The target was a non-specific serine/threonine protein kinase from Thermoprotei.

Target sequence: MEERINSLIEEIRNIKRDLQIERVLGIGAEAVIVLSRWMEFRVVAKYRYSKRYRDPKLDKILRRKRTVNEAKVLVACKNNGIPVPSLLYLDDEQSLLLIEYIEGKRVRDFVPNREKNALENLFMKIGEYVGMMHAYNIIHGDLTLSNILLVGDMMFFIDFGLSEFSNELEKQGVDVHILMRAIENMWPLHSSKLIEHFFKGYEKVRGLGTTNKVKLKVTEIRKRGRYIAERRKE

Starting minibinder: MIFLFFQIVLNAFLDMLLKPPEDRAVQREAIKNYLEAARIKNPKRLDEFEELLKESKEKFKGDEEMQKTIEEMEEVLEGLKK

The predicted pose of the binder on its target:
Amino acid sequence: MEERINSLIEEIRNIKRDLQIERVLGIGAEAVIVLSRWMEFRVVAKYRYSKRYRDPKLDKILRRKRTVNEAKVLVACKNNGIPVPSLLYLDDEQSLLLIEYIEGKRVRDFVPNREKNALENLFMKIGEYVGMMHAYNIIHGDLTLSNILLVGDMMFFIDFGLSEFSNELEKQGVDVHILMRAIENMWPLHSSKLIEHFFKGYEKVRGLGTTNKVKLKVTEIRKRGRYIAERRKE
Amino acid sequence: MIFLFFQIVLNAFLDMLLKPPEDRAVQREAIKNYLEAARIKNPKRLDEFEELLKESKEKFKGDEEMQKTIEEMEEVLEGLKK
């Protein structure tokens, strides 16, 4: 693990020599993410490394396509008023992104104190922004509480690595379902109220008719999950 | 510092112009974001950048490809002043 991480860091250094890598923020199945300095800026470098189990030509095409897609989604979000980190650099041939470093707290680490309705108001605002994403045909693809950062009164959506452009109701429902599961896991006693506020915010943007279609789709997705789990008990 | 900044931006534009046109829009936005971040952090940086750009336009007067690149850079800078 450590030797593989060091090898990936060296690959990044060879691709972008003016980057001063400070530390690894994460390594996943698709990419390594490092905190770096680039000139006077702190940036997040996201590098999609090669996969030996793929044909080399196909691997390069897929890594480039996914890197360019993530960059396009980030630009589309920012241009449409959805709070995301700024894209600062794209090397599509080497599958490298440099993205603004957002120093904030994850929503999963949010601790409500004495403010009444603080968490409910937060999820109403999240609902508004997710509604905007879907209205602009953007699917986040990984809407977890770790991928929403708070900076004072502001928030930022991060990690668009599984994102895509789509107007499909099924994909919008999956996006919302992922977030609903995250809320239920984190706040099991309060989740119904938080989800209610999320949908209030979502409805402000999408309207009642579309919101009801998304709610129905989420119900369908959840029923499929229960059916599968019940069959496994057998 | 200013010459390294100019070189980074120039190289980014040169790399962009070598790409197929459908891929240029995203890279152009990335360069625009980088320039805007630099303006916020140090407003003098873009003034110095503009001066170097004017000098480069004269220095490379016979170089059609460099002139096209400089014009693209000028266009992005004008967009940021809006």

All structures and binding outcomes described here were predicted by computer, not measured.

The first mutant changed the binder's aspartate 15 to leucine and alanine 30 to methionine. Asp15 had grazed the target's Tyr89, while Ala30 lay against its Leu87 and Leu88. Predicted binding fell steeply, and no reliable complex emerged. Methionine may have been too large for the space alanine occupied. The starting design remained the template, the best design so far.

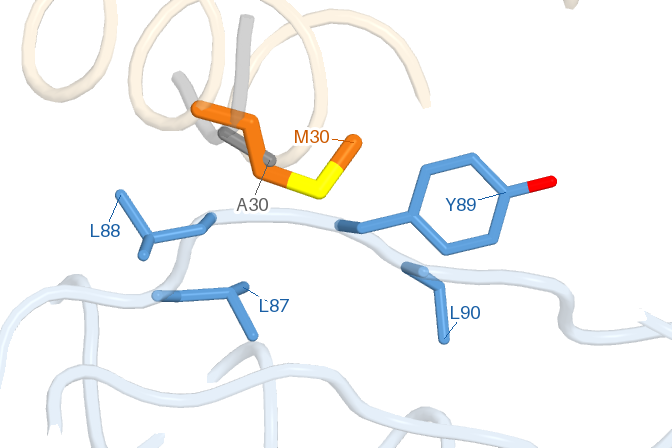
Alanine 30 to methionine near the target's Leu87 and Leu88, with the old side chain gray, the new one orange and target residues blue. Each close-up shows one of several predicted models, with close polar atoms joined by dashes; the text follows the consensus of the predictions, so the two can differ.

Next came asparagine 33 to methionine and tyrosine 34 to valine. Asn33 had touched the target's Ser86 and hydrogen-bonded to its Leu87 backbone, while Tyr34 rested on its Trp38 and Phe41. Following these mutations, the binder was predicted to bind far less tightly, with its position uncertain. Giving up either the polar amide or the broad aromatic ring could have been responsible.

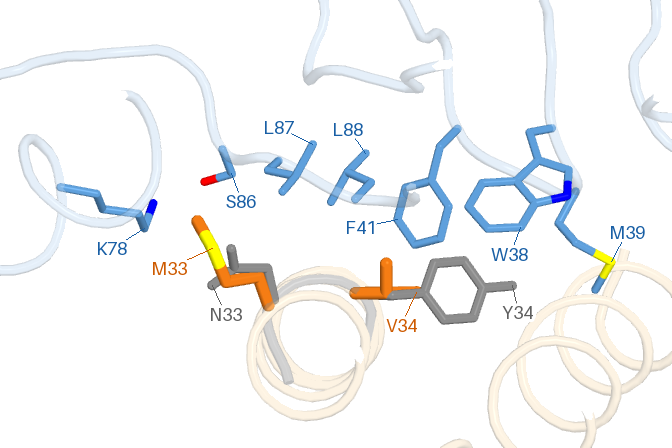
Asparagine 33 to methionine and tyrosine 34 to valine, overlaid on the earlier pose by the target's Trp38, Phe41, Ser86 and Leu87.

Glutamine 27 to tyrosine was then paired with alanine 30 to methionine. Gln27 had hydrogen-bonded to the target's Leu90 backbone, near the leucines under Ala30. This mutant likely ranked below the template as a binder and could not be placed reliably. A rigid ring might not reproduce glutamine's bond, but Met30 was again a suspect.

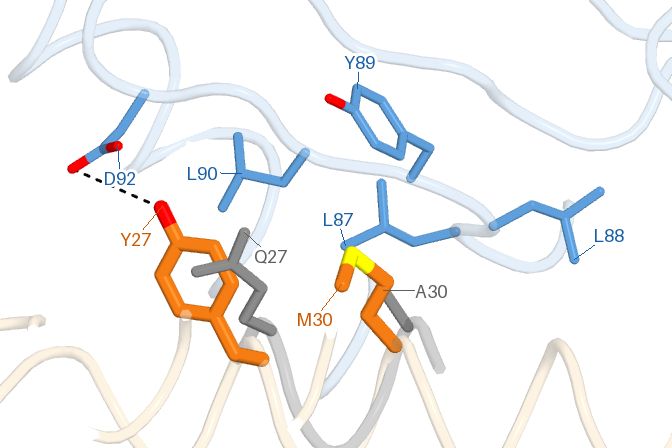
Glutamine 27 to tyrosine and alanine 30 to methionine along the target's Leu87 to Leu90.

Consider leucine 4 to methionine with alanine 30 to leucine, at positions touching the target's Met39 and its Leu87 and Leu88, respectively. The pair greatly worsened predicted binding and left no dependable pose. Every enlargement of Ala30 had now accompanied a loss, suggesting a tight fit, although none was tested alone.

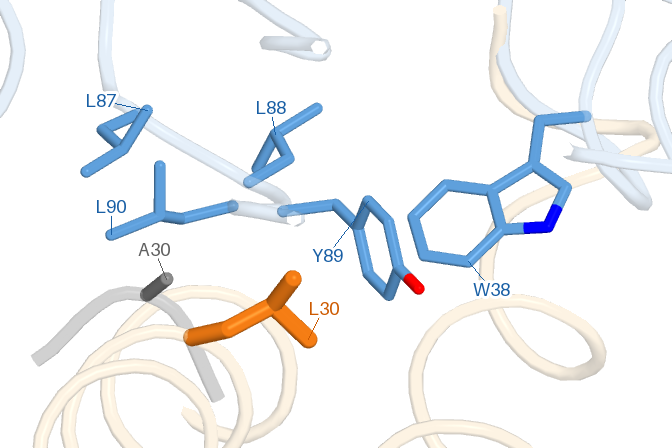
Alanine 30 to leucine, overlaid on the earlier pose near the target's Leu87 and Leu88.

Another mutant combined methionine 1 to alanine with glutamate 29 to aspartate. Met1 had only brushed the target's Met39, and Glu29 lay against its Val75. Modelled binding dropped sharply. With no trustworthy complex to inspect, the cost of these modest mutations went unexplained.

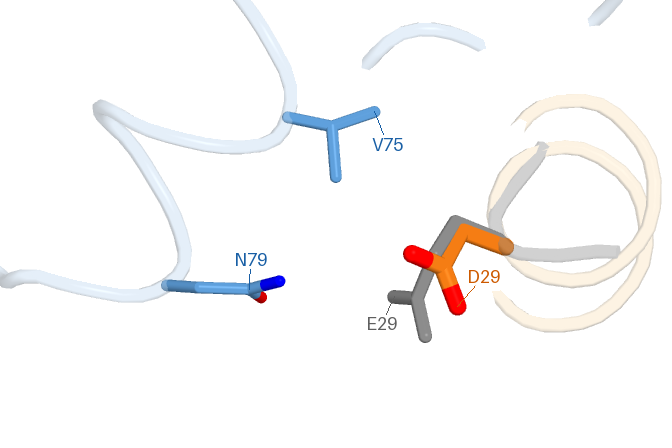
Glutamate 29 to aspartate, overlaid on the earlier pose beside the target's Val75 and Asn79.

Alanine 37 to leucine altered a residue that touched the target's Phe41. The resulting binder was predicted to hold the target more tightly and became the template. Leu37 kept that contact and also reached the target's Leu88 and Glu100, so its branched, nonpolar side chain probably filled space that alanine had left empty. Nearby, the binder's Asn42 gained a hydrogen bond to the target's Glu40 as the binder's Lys41 lost one.

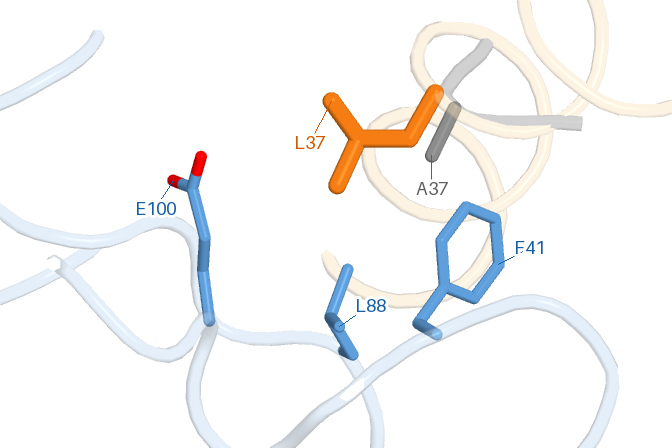
Alanine 37 to leucine among the target's Phe41, Leu88 and Glu100.

Aspartate 23 to alanine was tried with glutamate 29 to asparagine. Asp23 had formed a salt bridge with the target's Arg64 but sat near its similarly charged Asp92. Glu29 touched the target's Val75 and now hydrogen-bonded to its Asn79. The mutant likely ranked alongside the template, which was retained. Asn29 preserved both interactions, while Ala23 only skimmed the target's Leu90 and Asp92. Relief from repulsion may have offset the lost salt bridge.

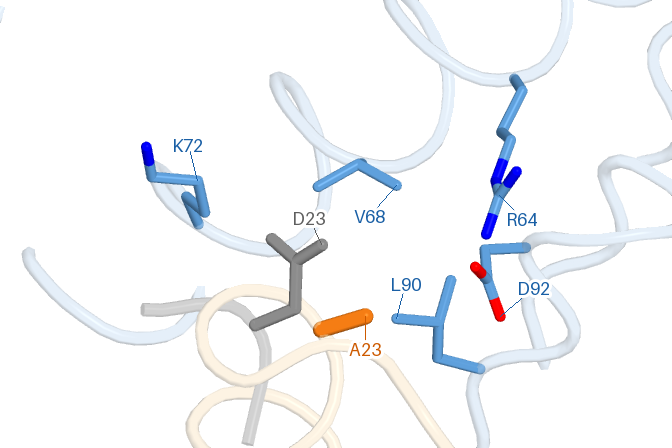
Aspartate 23 to alanine near the target's Arg64, Leu90 and Asp92.

Take next glutamate 22 to isoleucine and alanine 38 to methionine. Glu22 had formed a salt bridge with the target's Lys72, and Ala38 scarcely reached its Phe41. Together the mutations weakened predicted binding. Met38 settled against that ring, but Ile22 met the target's Asp92 instead of Lys72, and the binder's Leu37 lost touch with the target's Glu100. The broken charge pair was a plausible cause.

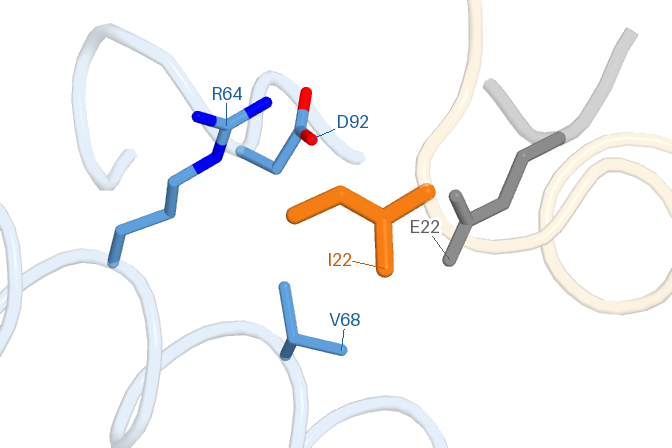
Glutamate 22 to isoleucine near the target's Arg64, Val68 and Asp92, with the old binder overlaid on the new pose.

Glutamate 29 to valine and arginine 45 to glutamate followed. Glu29 had contacted the target's Val75 and Asn79, and Arg45 formed a salt bridge with its Glu40. Computed binding went down heavily, leaving no credible pose. Valine has no side-chain group for hydrogen bonding, and Glu45 would presumably repel its former partner.

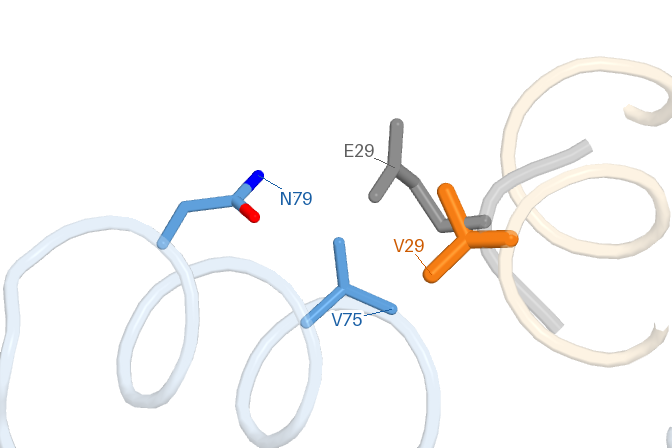
Glutamate 29 to valine beside the target's Val75 and Asn79.

The next mutant carried lysine 19 to arginine and leucine 37 to arginine. Lys19 had paired with the target's Asp92, while Leu37 nestled among its Phe41, Leu88 and Glu100. This binder was expected to bind much less tightly, and its placement was unreliable. Arg19 conserved the charge, so the likelier problem was Arg37, a long, charged residue in a largely nonpolar site.

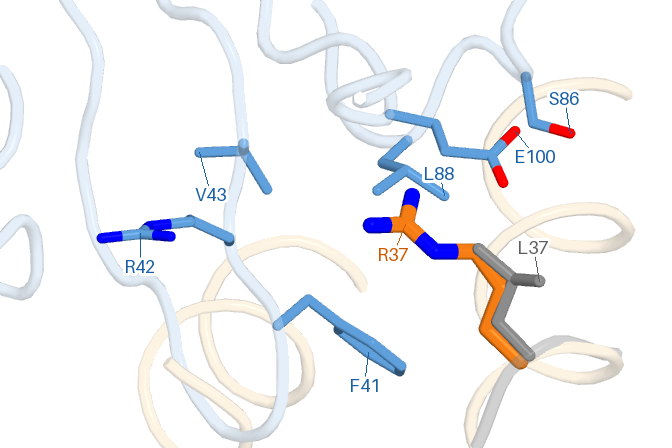
Leucine 37 to arginine, overlaid on the earlier pose near the target's Phe41, Leu88 and Glu100.

Isoleucine 8 to serine was combined with aspartate 23 to isoleucine. Ile8 had touched the target's Asp18 and Met39, and Asp23 lay between its Arg64 and Asp92. The mutant likely ranked above the template and replaced it. Ser8 hydrogen-bonded to the target's Asp18 while still touching Met39, and Ile23 packed against its Val68 and Asp92. Either could have helped: a hydroxyl suits a carboxylate, and isoleucine removed a like charge while offering more surface than alanine had.

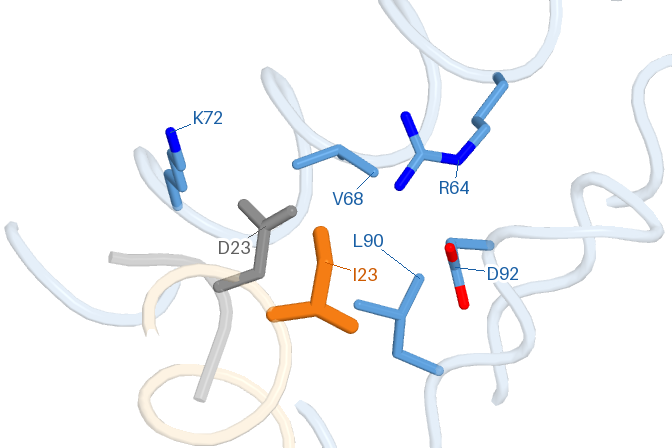
Aspartate 23 to isoleucine near the target's Arg64, Val68 and Asp92.

Now consider phenylalanine 5 to tyrosine with alanine 38 to leucine. Phe5 had rested on the target's Met39, and Ala38 lay at the edge of its Phe41. The pair improved predicted binding and was carried forward. Tyr5 added a hydrogen bond to the target's Met39 backbone and contact with its Glu40, while Leu38 leaned on its Phe41. These additions apparently outweighed losses elsewhere, including the binder's Glu36 salt bridge to the target's Lys78.

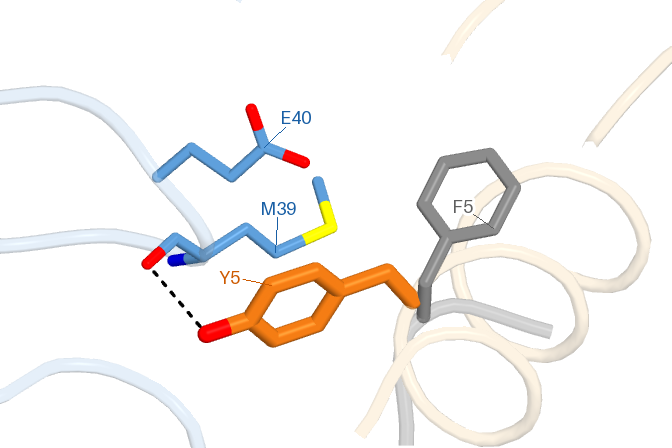
Phenylalanine 5 to tyrosine beside the target's Met39 and Glu40.

Alanine 12 to valine and aspartate 15 to leucine changed residues that had no lasting contact with the target. Predicted binding went up, and this mutant became the template. Val12 reached the target's Trp38 and Tyr89, plausibly filling a gap beside their rings. Leu15 still made no stable contact, though an indirect contribution remained possible. Its acceptance here cast further suspicion on Met30 in the first mutant.

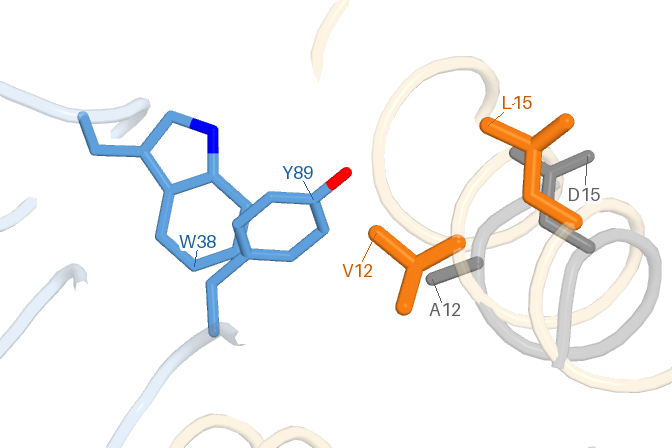
Alanine 12 to valine and aspartate 15 to leucine, with the target's Trp38 and Tyr89.

Valine 26 to isoleucine came with glutamate 78 to lysine. Val26 had sat against the target's Ala71 and Leu90, while the binder's Glu78 made no persistent contact. Following these mutations, the binder was predicted to bind less tightly. Ile26 traded the target's Ala71 for Lys72, and the binder's Tyr5 and Ser8 lost their hydrogen bonds. The extra bulk may have shifted the binder, although Lys78, still out of contact, could not be excluded.

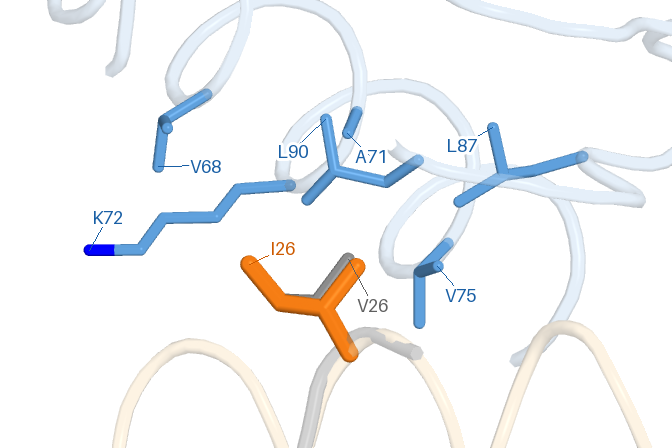
Valine 26 to isoleucine among the target's Ala71, Lys72 and Leu90.

Tyrosine 5 to histidine was then joined to isoleucine 23 to leucine. Tyr5 had engaged the target's Met39 and Glu40, and Ile23 its Val68 and Asp92. The mutant likely ranked far below the template. Leu23 kept the same partners, whereas His5 still touched the target's Met39 but lost the backbone hydrogen bond and the Glu40 contact. This pointed to histidine's shorter reach, though leucine's different shape might also have mattered.

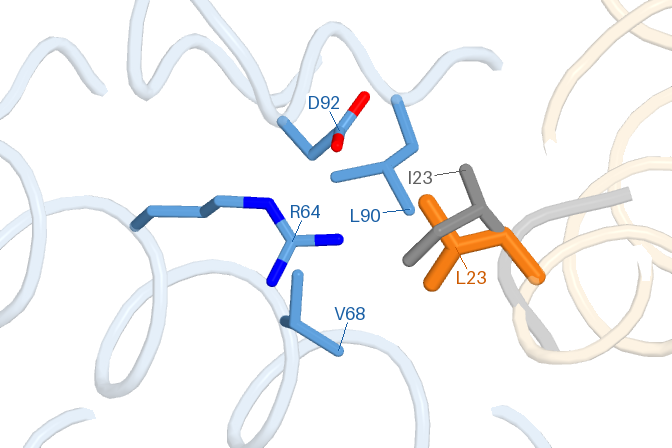
Isoleucine 23 to leucine beside the target's Val68 and Asp92.

Consider also leucine 18 to lysine with arginine 45 to lysine. Leu18 had no regular partner on the target, while Arg45 lay against its Glu40 in a salt bridge. These mutations worsened modelled binding. Lys18 made no lasting contact either, Lys45 hardly reached the target's Glu40, and the binder's Asn42 lost its bond to that residue. Positive charge alone seemed insufficient without arginine's length and broad guanidinium group.

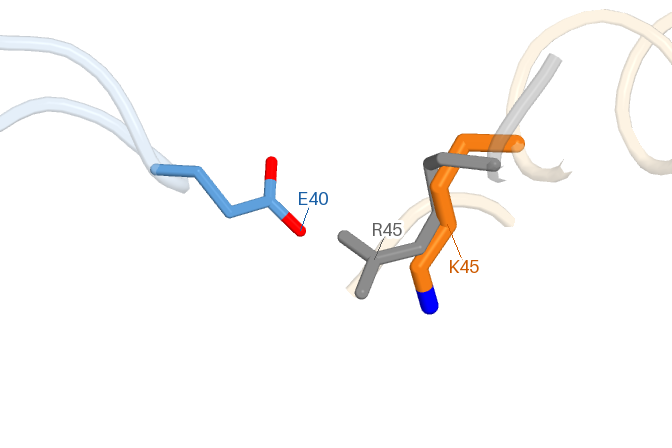
Arginine 45 to lysine beside the target's Glu40.

The best design therefore carried Tyr5, Ser8, Val12, Leu15, Ile23, Leu37 and Leu38. It was predicted to bind far better than the starting design, with a confidently modelled interface.

Final sequence: MIFLYFQSVLNVFLLMLLKPPEIRAVQREAIKNYLELLRIKNPKRLDEFEELLKESKEKFKGDEEMQKTIEEMEEVLEGLKK

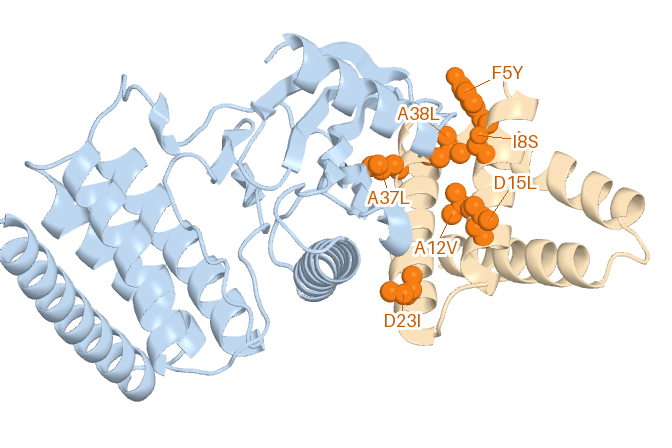
The final complex, with the target pale blue, the binder pale orange and the mutated side chains as orange spheres.

The predictions favored a binder whose second helix covered the target's nonpolar surface with closely sized side chains: Ile23 on Val68, Val26 on Ala71 and Leu90, a small Ala30 on Leu87 and Leu88, and Tyr34, Leu37 and Leu38 around Phe41. On the first helix, they favored Val12 against the target's Trp38 and Tyr89, and hydroxyl-bearing Tyr5 and Ser8 for its Met39 backbone and Asp18. Only Leu37 was tested alone.

The favored designs also kept polar anchors. The binder's Gln27 and Asn33 bonded to the target's backbone, and its Lys19, Glu22 and Arg45 paired with the target's Asp92, Lys72 and Glu40, respectively. Position 29 accepted glutamate or asparagine. The predictions argued against extra bulk at binder positions 26 and 30, arginine at 37, histidine at 5, aspartate or valine at 29, and replacing Glu22, Arg45 or the Asn33 and Tyr34 pair.